The target was a response regulator from Gemmatimonas sp., or possibly one domain of it. Its site included a strand running from A106 to T109, the stretch from S91 to R101, and a helix bearing A116, E119 and L120.

Target sequence: MSPEPNALRILLVDDEPAVARAVSRLLISLGHEVTVEHDPQAAEARIRRDPHAFDLLFTDQTMPGMTGDALARAALASRPDLIVVLCSGYSEHYQLDDAARDGVRAFVTKPIDRAALRELLATFV

Starting minibinder: MEIVKSLKAEKKKDYLEITIESDKGPRIIRIPKGEKKILEEPLKDGRTLTIDVSKNMTYIIIIQ

Folding the sequences together gives this model.
Amino acid sequence: MSPEPNALRILLVDDEPAVARAVSRLLISLGHEVTVEHDPQAAEARIRRDPHAFDLLFTDQTMPGMTGDALARAALASRPDLIVVLCSGYSEHYQLDDAARDGVRAFVTKPIDRAALRELLATFV
Amino acid sequence: MEIVKSLKAEKKKDYLEITIESDKGPRIIRIPKGEKKILEEPLKDGRTLTIDVSKNMTYIIIIQ
């Protein structure tokens, strides 16, 4: 008898392929399964088509065509218990009473610290 | 007990400046580069806001 793995099925959304590749490798090195989408609208359609395919949405905030918080809101409408993590690159202002109601579980700055990310993701399993 | 409404995180040259707006007014916390810090604040719905600041002035904000 073996312990069950605590792998999360993560949808990673980032429009910059080199960044997506680096973050994907980091998440995989922490033991998680990663599906990458560079297009937030394709990510939204994927979640709408199969709302239970993923445990966690890991999305960049600033993307052409659709922001990460807009994607998060749409994804949570399809799957309210989806874990959502938003990633941003610098100084931000967070409306936390609205964000708590909207279901976003975490916000992460870039560059992403591996140890901090490991600790964060451990809280979800 | 102060209930946090908003948070602003601004990276300055040698410190991270966190402004916490609550029902009791603003509070400013400056965390020098090289210092690791964990802040915990209550939210209106009973969950906790945790701000985990690294020595390199990066951070993770967790709502749980």

The binder had 64 residues, so any higher residue number belongs to the target. Every structure and binding outcome here was predicted by computer, and none was measured.

At the start, the binder's first strand made backbone hydrogen bonds from K5, L7 and A9 to the target's L96, Y94 and E92. Its sixth strand paired likewise through Y59, I61 and I63 with T109, F107 and R105, while I60 and I62 lay against the target helix. Each new design was made from, and compared with, the best one so far, called the reference.

The first design carried R47E/T58S, written R47→E/T58→S, and its predicted affinity rose. In a binder loop, R47 had rested on the target's A100 and hydrogen-bonded to its backbone, whereas E47 found no lasting partner. On the sixth strand, the smaller S58 only grazed P111, where threonine had sat, and binder S54 gained contact with D113. These contacts did not clearly explain the gain. Both edits entered the reference.

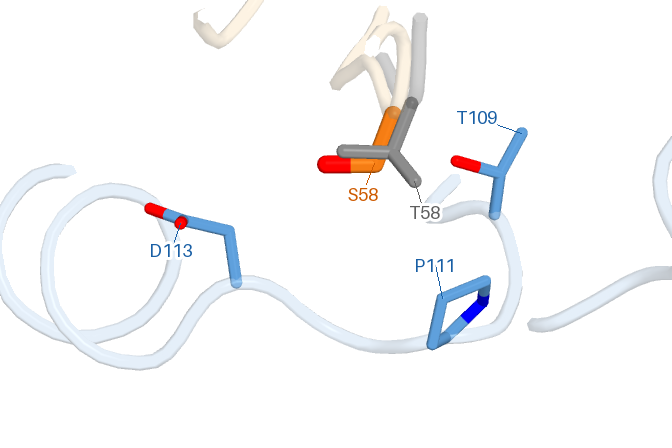
T58→S near the target's T109, P111 and D113, with the old side chain in gray, the new one in orange and target residues in blue. Only one of the repeated predictions is pictured each time, with dashes for its possible hydrogen bonds; the description keeps to bonds found in a majority of the models.

With S6→Q/K11→P/L43→K/I63→L, predicted affinity fell sharply. Q6 added a hydrogen bond to Q95, and L63 reached A100 and F107. However, P11 lost the hydrogen bond that lysine had made to the backbone of K110, and K43 gave up leucine's nonpolar contact with L96. Those losses may have outweighed the additions.

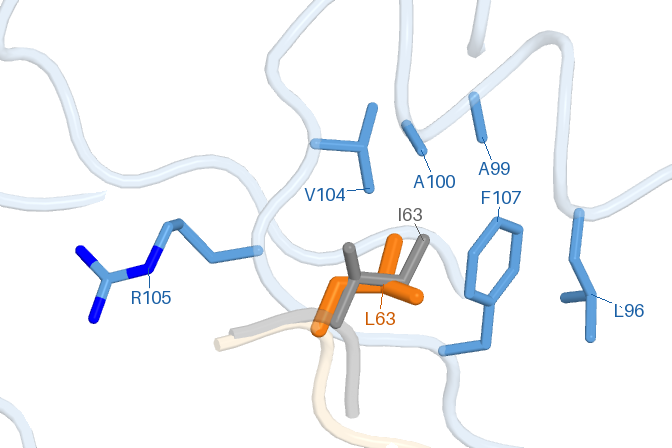
I63→L beside the target's L96, A100, R105 and F107.

K5→P/L7→I, both in the first strand, came out far behind in the prediction. The backbone hydrogen bond from position 5 to L96 disappeared, and I7 kept its backbone bond to Y94 but moved its side-chain contact to L96. Binder S6 and L43 lost contacts too. Proline has no backbone NH and fits poorly within strands, so it plausibly disturbed the pairing.

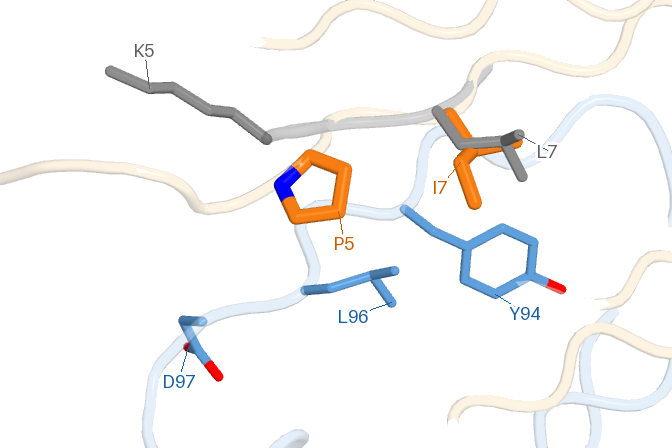
K5→P and L7→I with the target's Y94, L96 and D97.

For A9→F/T48→P/S54→A/I60→V, the predicted effect was strongly negative. F9 lay against L96 instead of pairing with E92, and K5 and L7 lost their backbone bonds, suggesting a displaced first strand. The shorter V60 no longer reached A116. Position 48 stayed out of the interface and A54 still met D113. A new salt bridge from binder K36 to E119 apparently did not compensate.

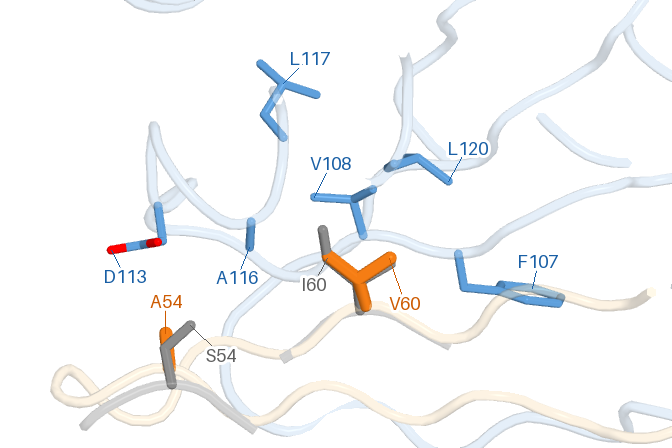
I60→V and S54→A near the target's V108, D113, A116 and L120.

The design with E47→P/I60→H was predicted to bind more weakly. Neither residue at 47 held a steady contact, and H60 met the same V108, A116 and L120 as isoleucine. A polar ring may have suited that nonpolar patch less well, although the proline could also have mattered, as binder L43 lost touch with L96 and S54 with D113.

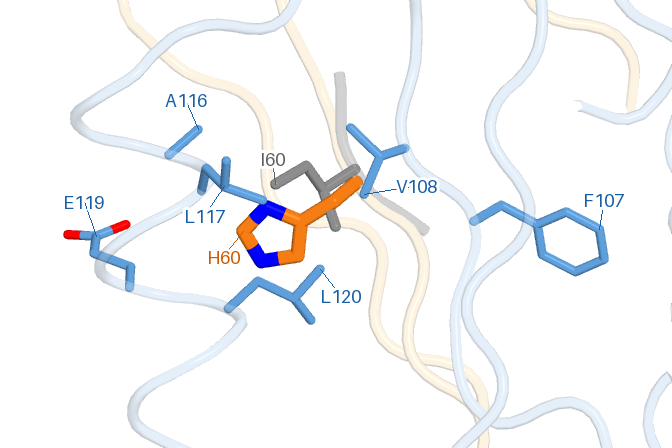
I60→H among the target's V108, A116 and L120.

After A9→K/E10→D, predicted affinity decreased greatly. In the reference, A9 paired with the backbone of E92 and E10 just brushed S91. The variant could not be placed reliably on the target, so its contacts offered no explanation. Aspartate is generally a poor strand former, which may have contributed.

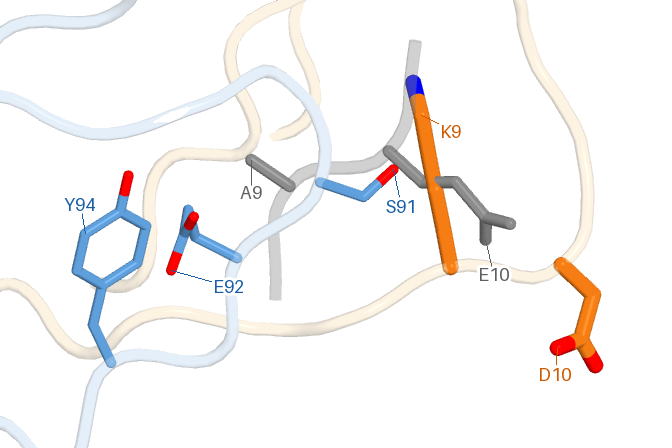
A9→K and E10→D, overlaid on the reference's pose, with the target's S91, E92 and Y94.

L7→F/N56→I produced a large drop in predicted affinity. F7 kept leucine's backbone bond and side-chain contact with Y94 and also reached L96, but binder I61 lost its contact with Y94. The loop residue I56 made only a glancing approach to P111. The larger ring perhaps disturbed the fit around Y94, though the contact changes were modest for such a fall.

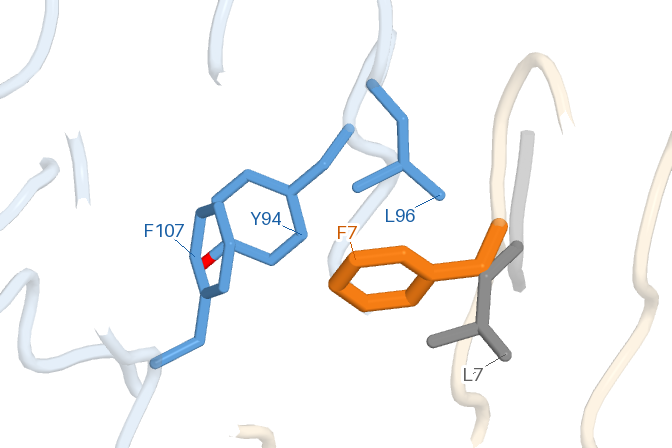
L7→F next to the target's Y94, L96 and F107.

The prediction put K5→H/E10→I well behind the reference. K5 had been bonded to the backbone of L96, and E10 had been marginal to the interface. Both new residues could in principle still make backbone bonds, yet no trustworthy binding arrangement emerged, and the cause remained unclear.

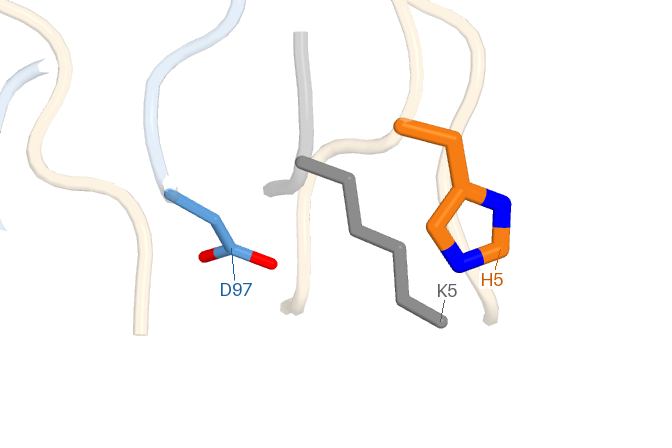
K5→H, overlaid on the reference's pose, beside the target's D97.

With A9→V/M57→G, predicted affinity increased. V9 preserved the backbone bond to E92, neither residue at 57 had a steady target contact, and binder Y59 gained a hydrogen bond to the backbone of Y90. Valine favors strands and glycine allows unusual backbone angles, so either might have helped the binder settle into the site. Both edits were carried forward.

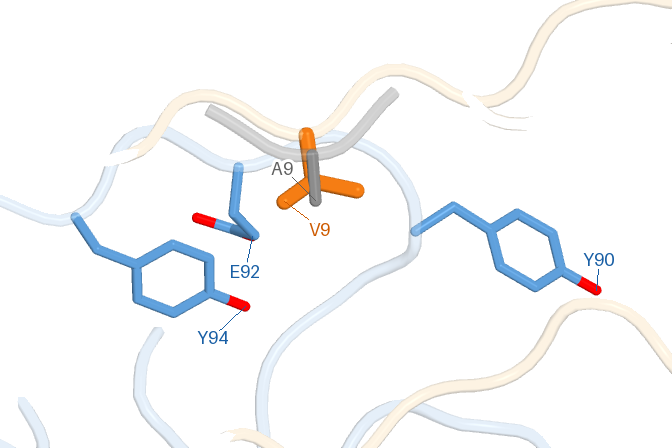
A9→V with the target's Y90, E92 and Y94.

The predicted effect of E47→R/I60→V was negative. In the updated reference, E47 formed a salt bridge with the target's R101. Arginine, with the same charge as R101, instead hydrogen-bonded to the backbone of D102. V60 again fell short of A116, and binder K44 lost contact with D97. Either the missing charge pair or the reduced nonpolar contact could have been responsible.

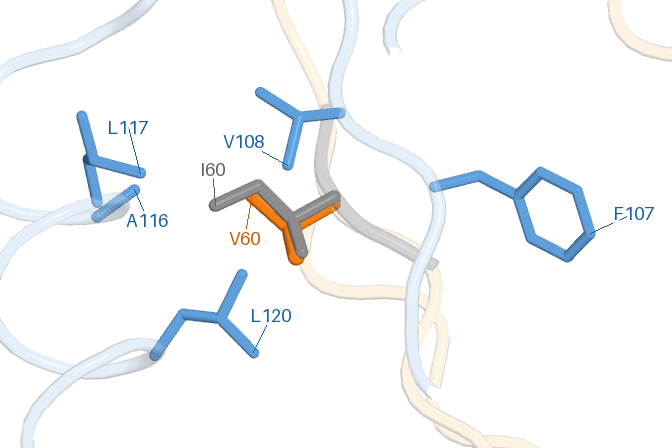
I60→V facing the target's V108, A116 and L120.

V4→A/V9→F/E47→R/I60→T was predicted to bind much more weakly. Position 4 remained peripheral, and F9 kept the E92 bond while adding contact with Y94. R47 gave up the salt bridge, and the smaller, more polar T60 held only L120. Binder K11 and Y59 also lost hydrogen bonds to S91 and Y90, so the weakening seemed spread across the interface.

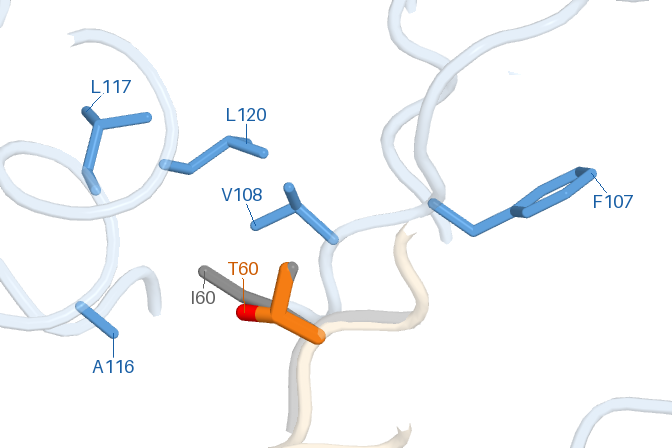
I60→T near the target's V108, A116 and L120.

Predicted affinity fell steeply for V9→A/L43→H/S54→A/I60→M. M60 retained isoleucine's partners and A54 stayed against D113, but H43 left L96 and only skimmed A100. The first strand lost backbone bonds from K5 to L96, A9 to E92 and K11 to S91. That unpairing was a likely cause, though it could not be traced to one edit.

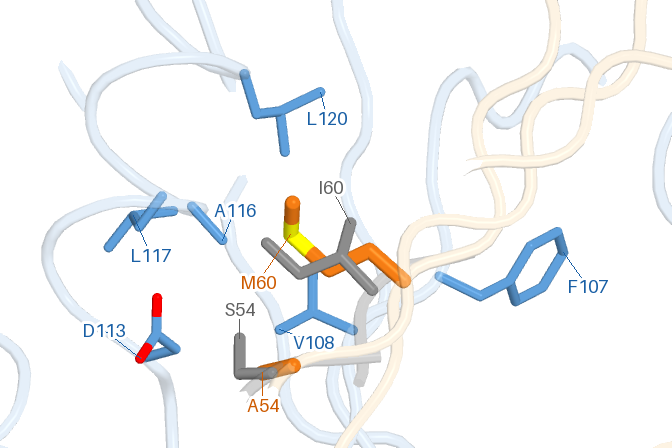
I60→M and S54→A with the target's V108, D113, A116 and L120.

K5→L/V9→A/L49→W/Y59→F came out ahead in the prediction. The pose shifted, and the first strand slid along its partner by two residues: A9 now paired with Y94 instead of E92, and L7 with L96 instead of Y94. L5 lost lysine's backbone bonds to L96 and D97, while binder V4 gained one to R101. On the fifth strand, W49 covered A100 as well as the L96 that leucine had touched.

F59, lacking a hydroxyl, gave up tyrosine's hydrogen bonds to Y90 and Y94 but kept its ring against Y94 and T109 and its backbone pairing with T109. The new alignment and broader nonpolar cover may together have accounted for the gain. All four edits passed into the reference.

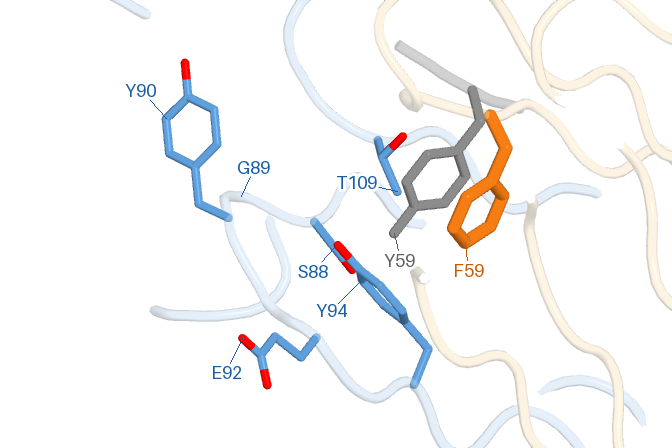
Y59→F among the target's Y90, E92, Y94 and T109.

For A9→Y/I60→T, predicted affinity decreased. Y9 hydrogen-bonded to S88 and G89 and touched a broad area around Y90, but the pose moved again. Its backbone paired with E92 rather than Y94, and binder L7 lost L96. Meanwhile T60 retained only V108. The tyrosine's added contacts apparently did not offset the altered pairing and the loss of A116 and L120.

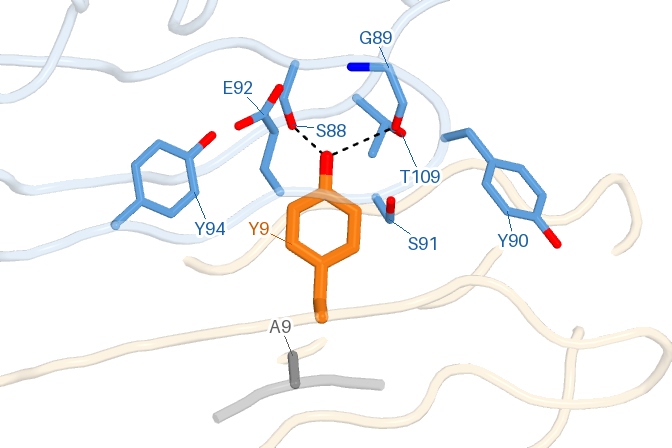
A9→Y with the target's S88, G89, Y90, E92 and Y94.

The predicted effect of K8→R/A9→R/K36→A/I60→V was markedly negative. In the reference, K8 lay against Q95, A9 against Y94 and I60 in its nonpolar patch, while K36 on the fourth strand formed a salt bridge with E119. Alanine could not supply that charge, and arginine may have crowded position 9. With no dependable model of the variant's complex, these remained guesses.

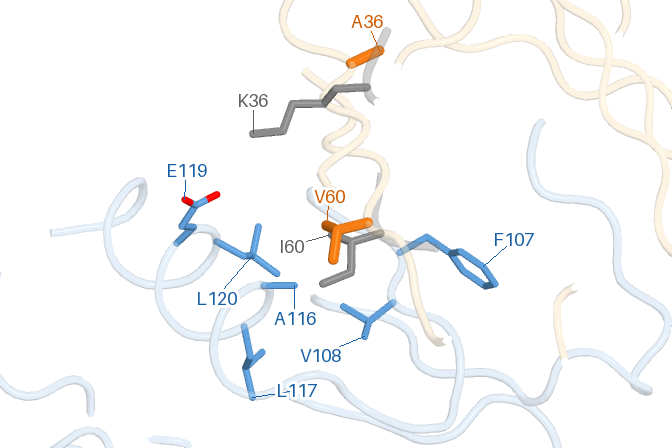
I60→V and K36→A near the target's V108, A116, E119 and L120.

L5→R/L43→A/I60→A/I63→A fell far behind in the prediction. R5 gained a backbone bond to D98, but A43 largely withdrew from D97, A100 and R101, and A60 touched only V108. A63 kept its backbone bond to R105 while trading side-chain contacts with A100 and R105 for R101. Trimming these large nonpolar side chains probably left the surface poorly covered.

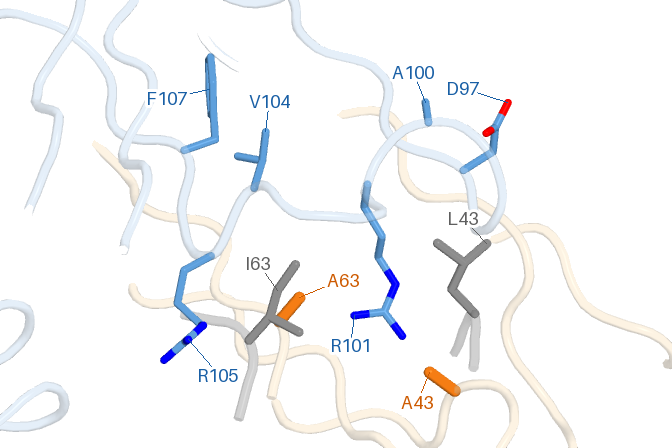
I63→A and L43→A beside the target's D97, A100, R101 and R105.

The best design overall was the one made by K5→L/V9→A/L49→W/Y59→F. Relative to the start it carried K5→L/R47→E/L49→W/M57→G/T58→S/Y59→F, and it was predicted to bind much more tightly, with a confidently modelled interface.

Final sequence: MEIVLSLKAEKKKDYLEITIESDKGPRIIRIPKGEKKILEEPLKDGETWTIDVSKNGSFIIIIQ

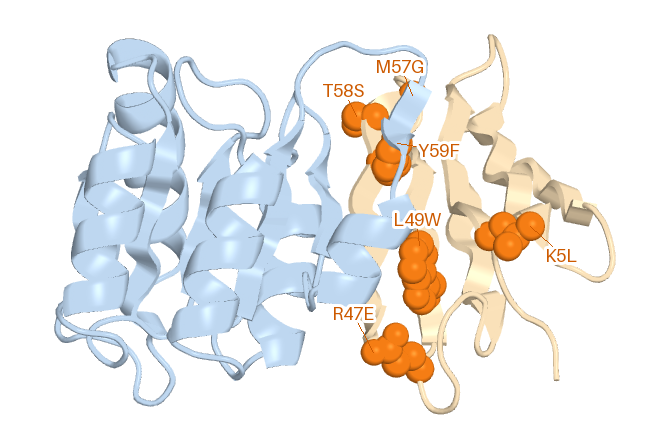
The whole final complex, with the target in pale blue, the binder in pale orange and side chains that differ from the start as orange spheres.

For this target, the predictions favored a binder that paired backbones along two strands: positions 7, 9 and 11 with the target's L96, Y94 and E92, and positions 59, 61 and 63 with T109, F107 and R105. The preferred side chains were largely nonpolar. Isoleucine at 60 covered V108, A116 and L120, with I62 also against L120. An aromatic ring at 59 met Y94 and needed no hydroxyl in the best design. L7, L43, W49 and I63 covered the region around L96 and A100, and a small alanine or valine served at 9. At the edges, K36 complemented E119, and the leading designs had glutamate at 47, although its salt bridge to R101 came and went.

The predictions disfavored designs with proline in the first strand, bulky or charged residues at 9, or replacements for L7, L43 or I60. Since edits always came in groups, these were recurring patterns rather than isolated effects. Across them, added side-chain contacts did not rescue predicted affinity when the cover of the target helix was reduced.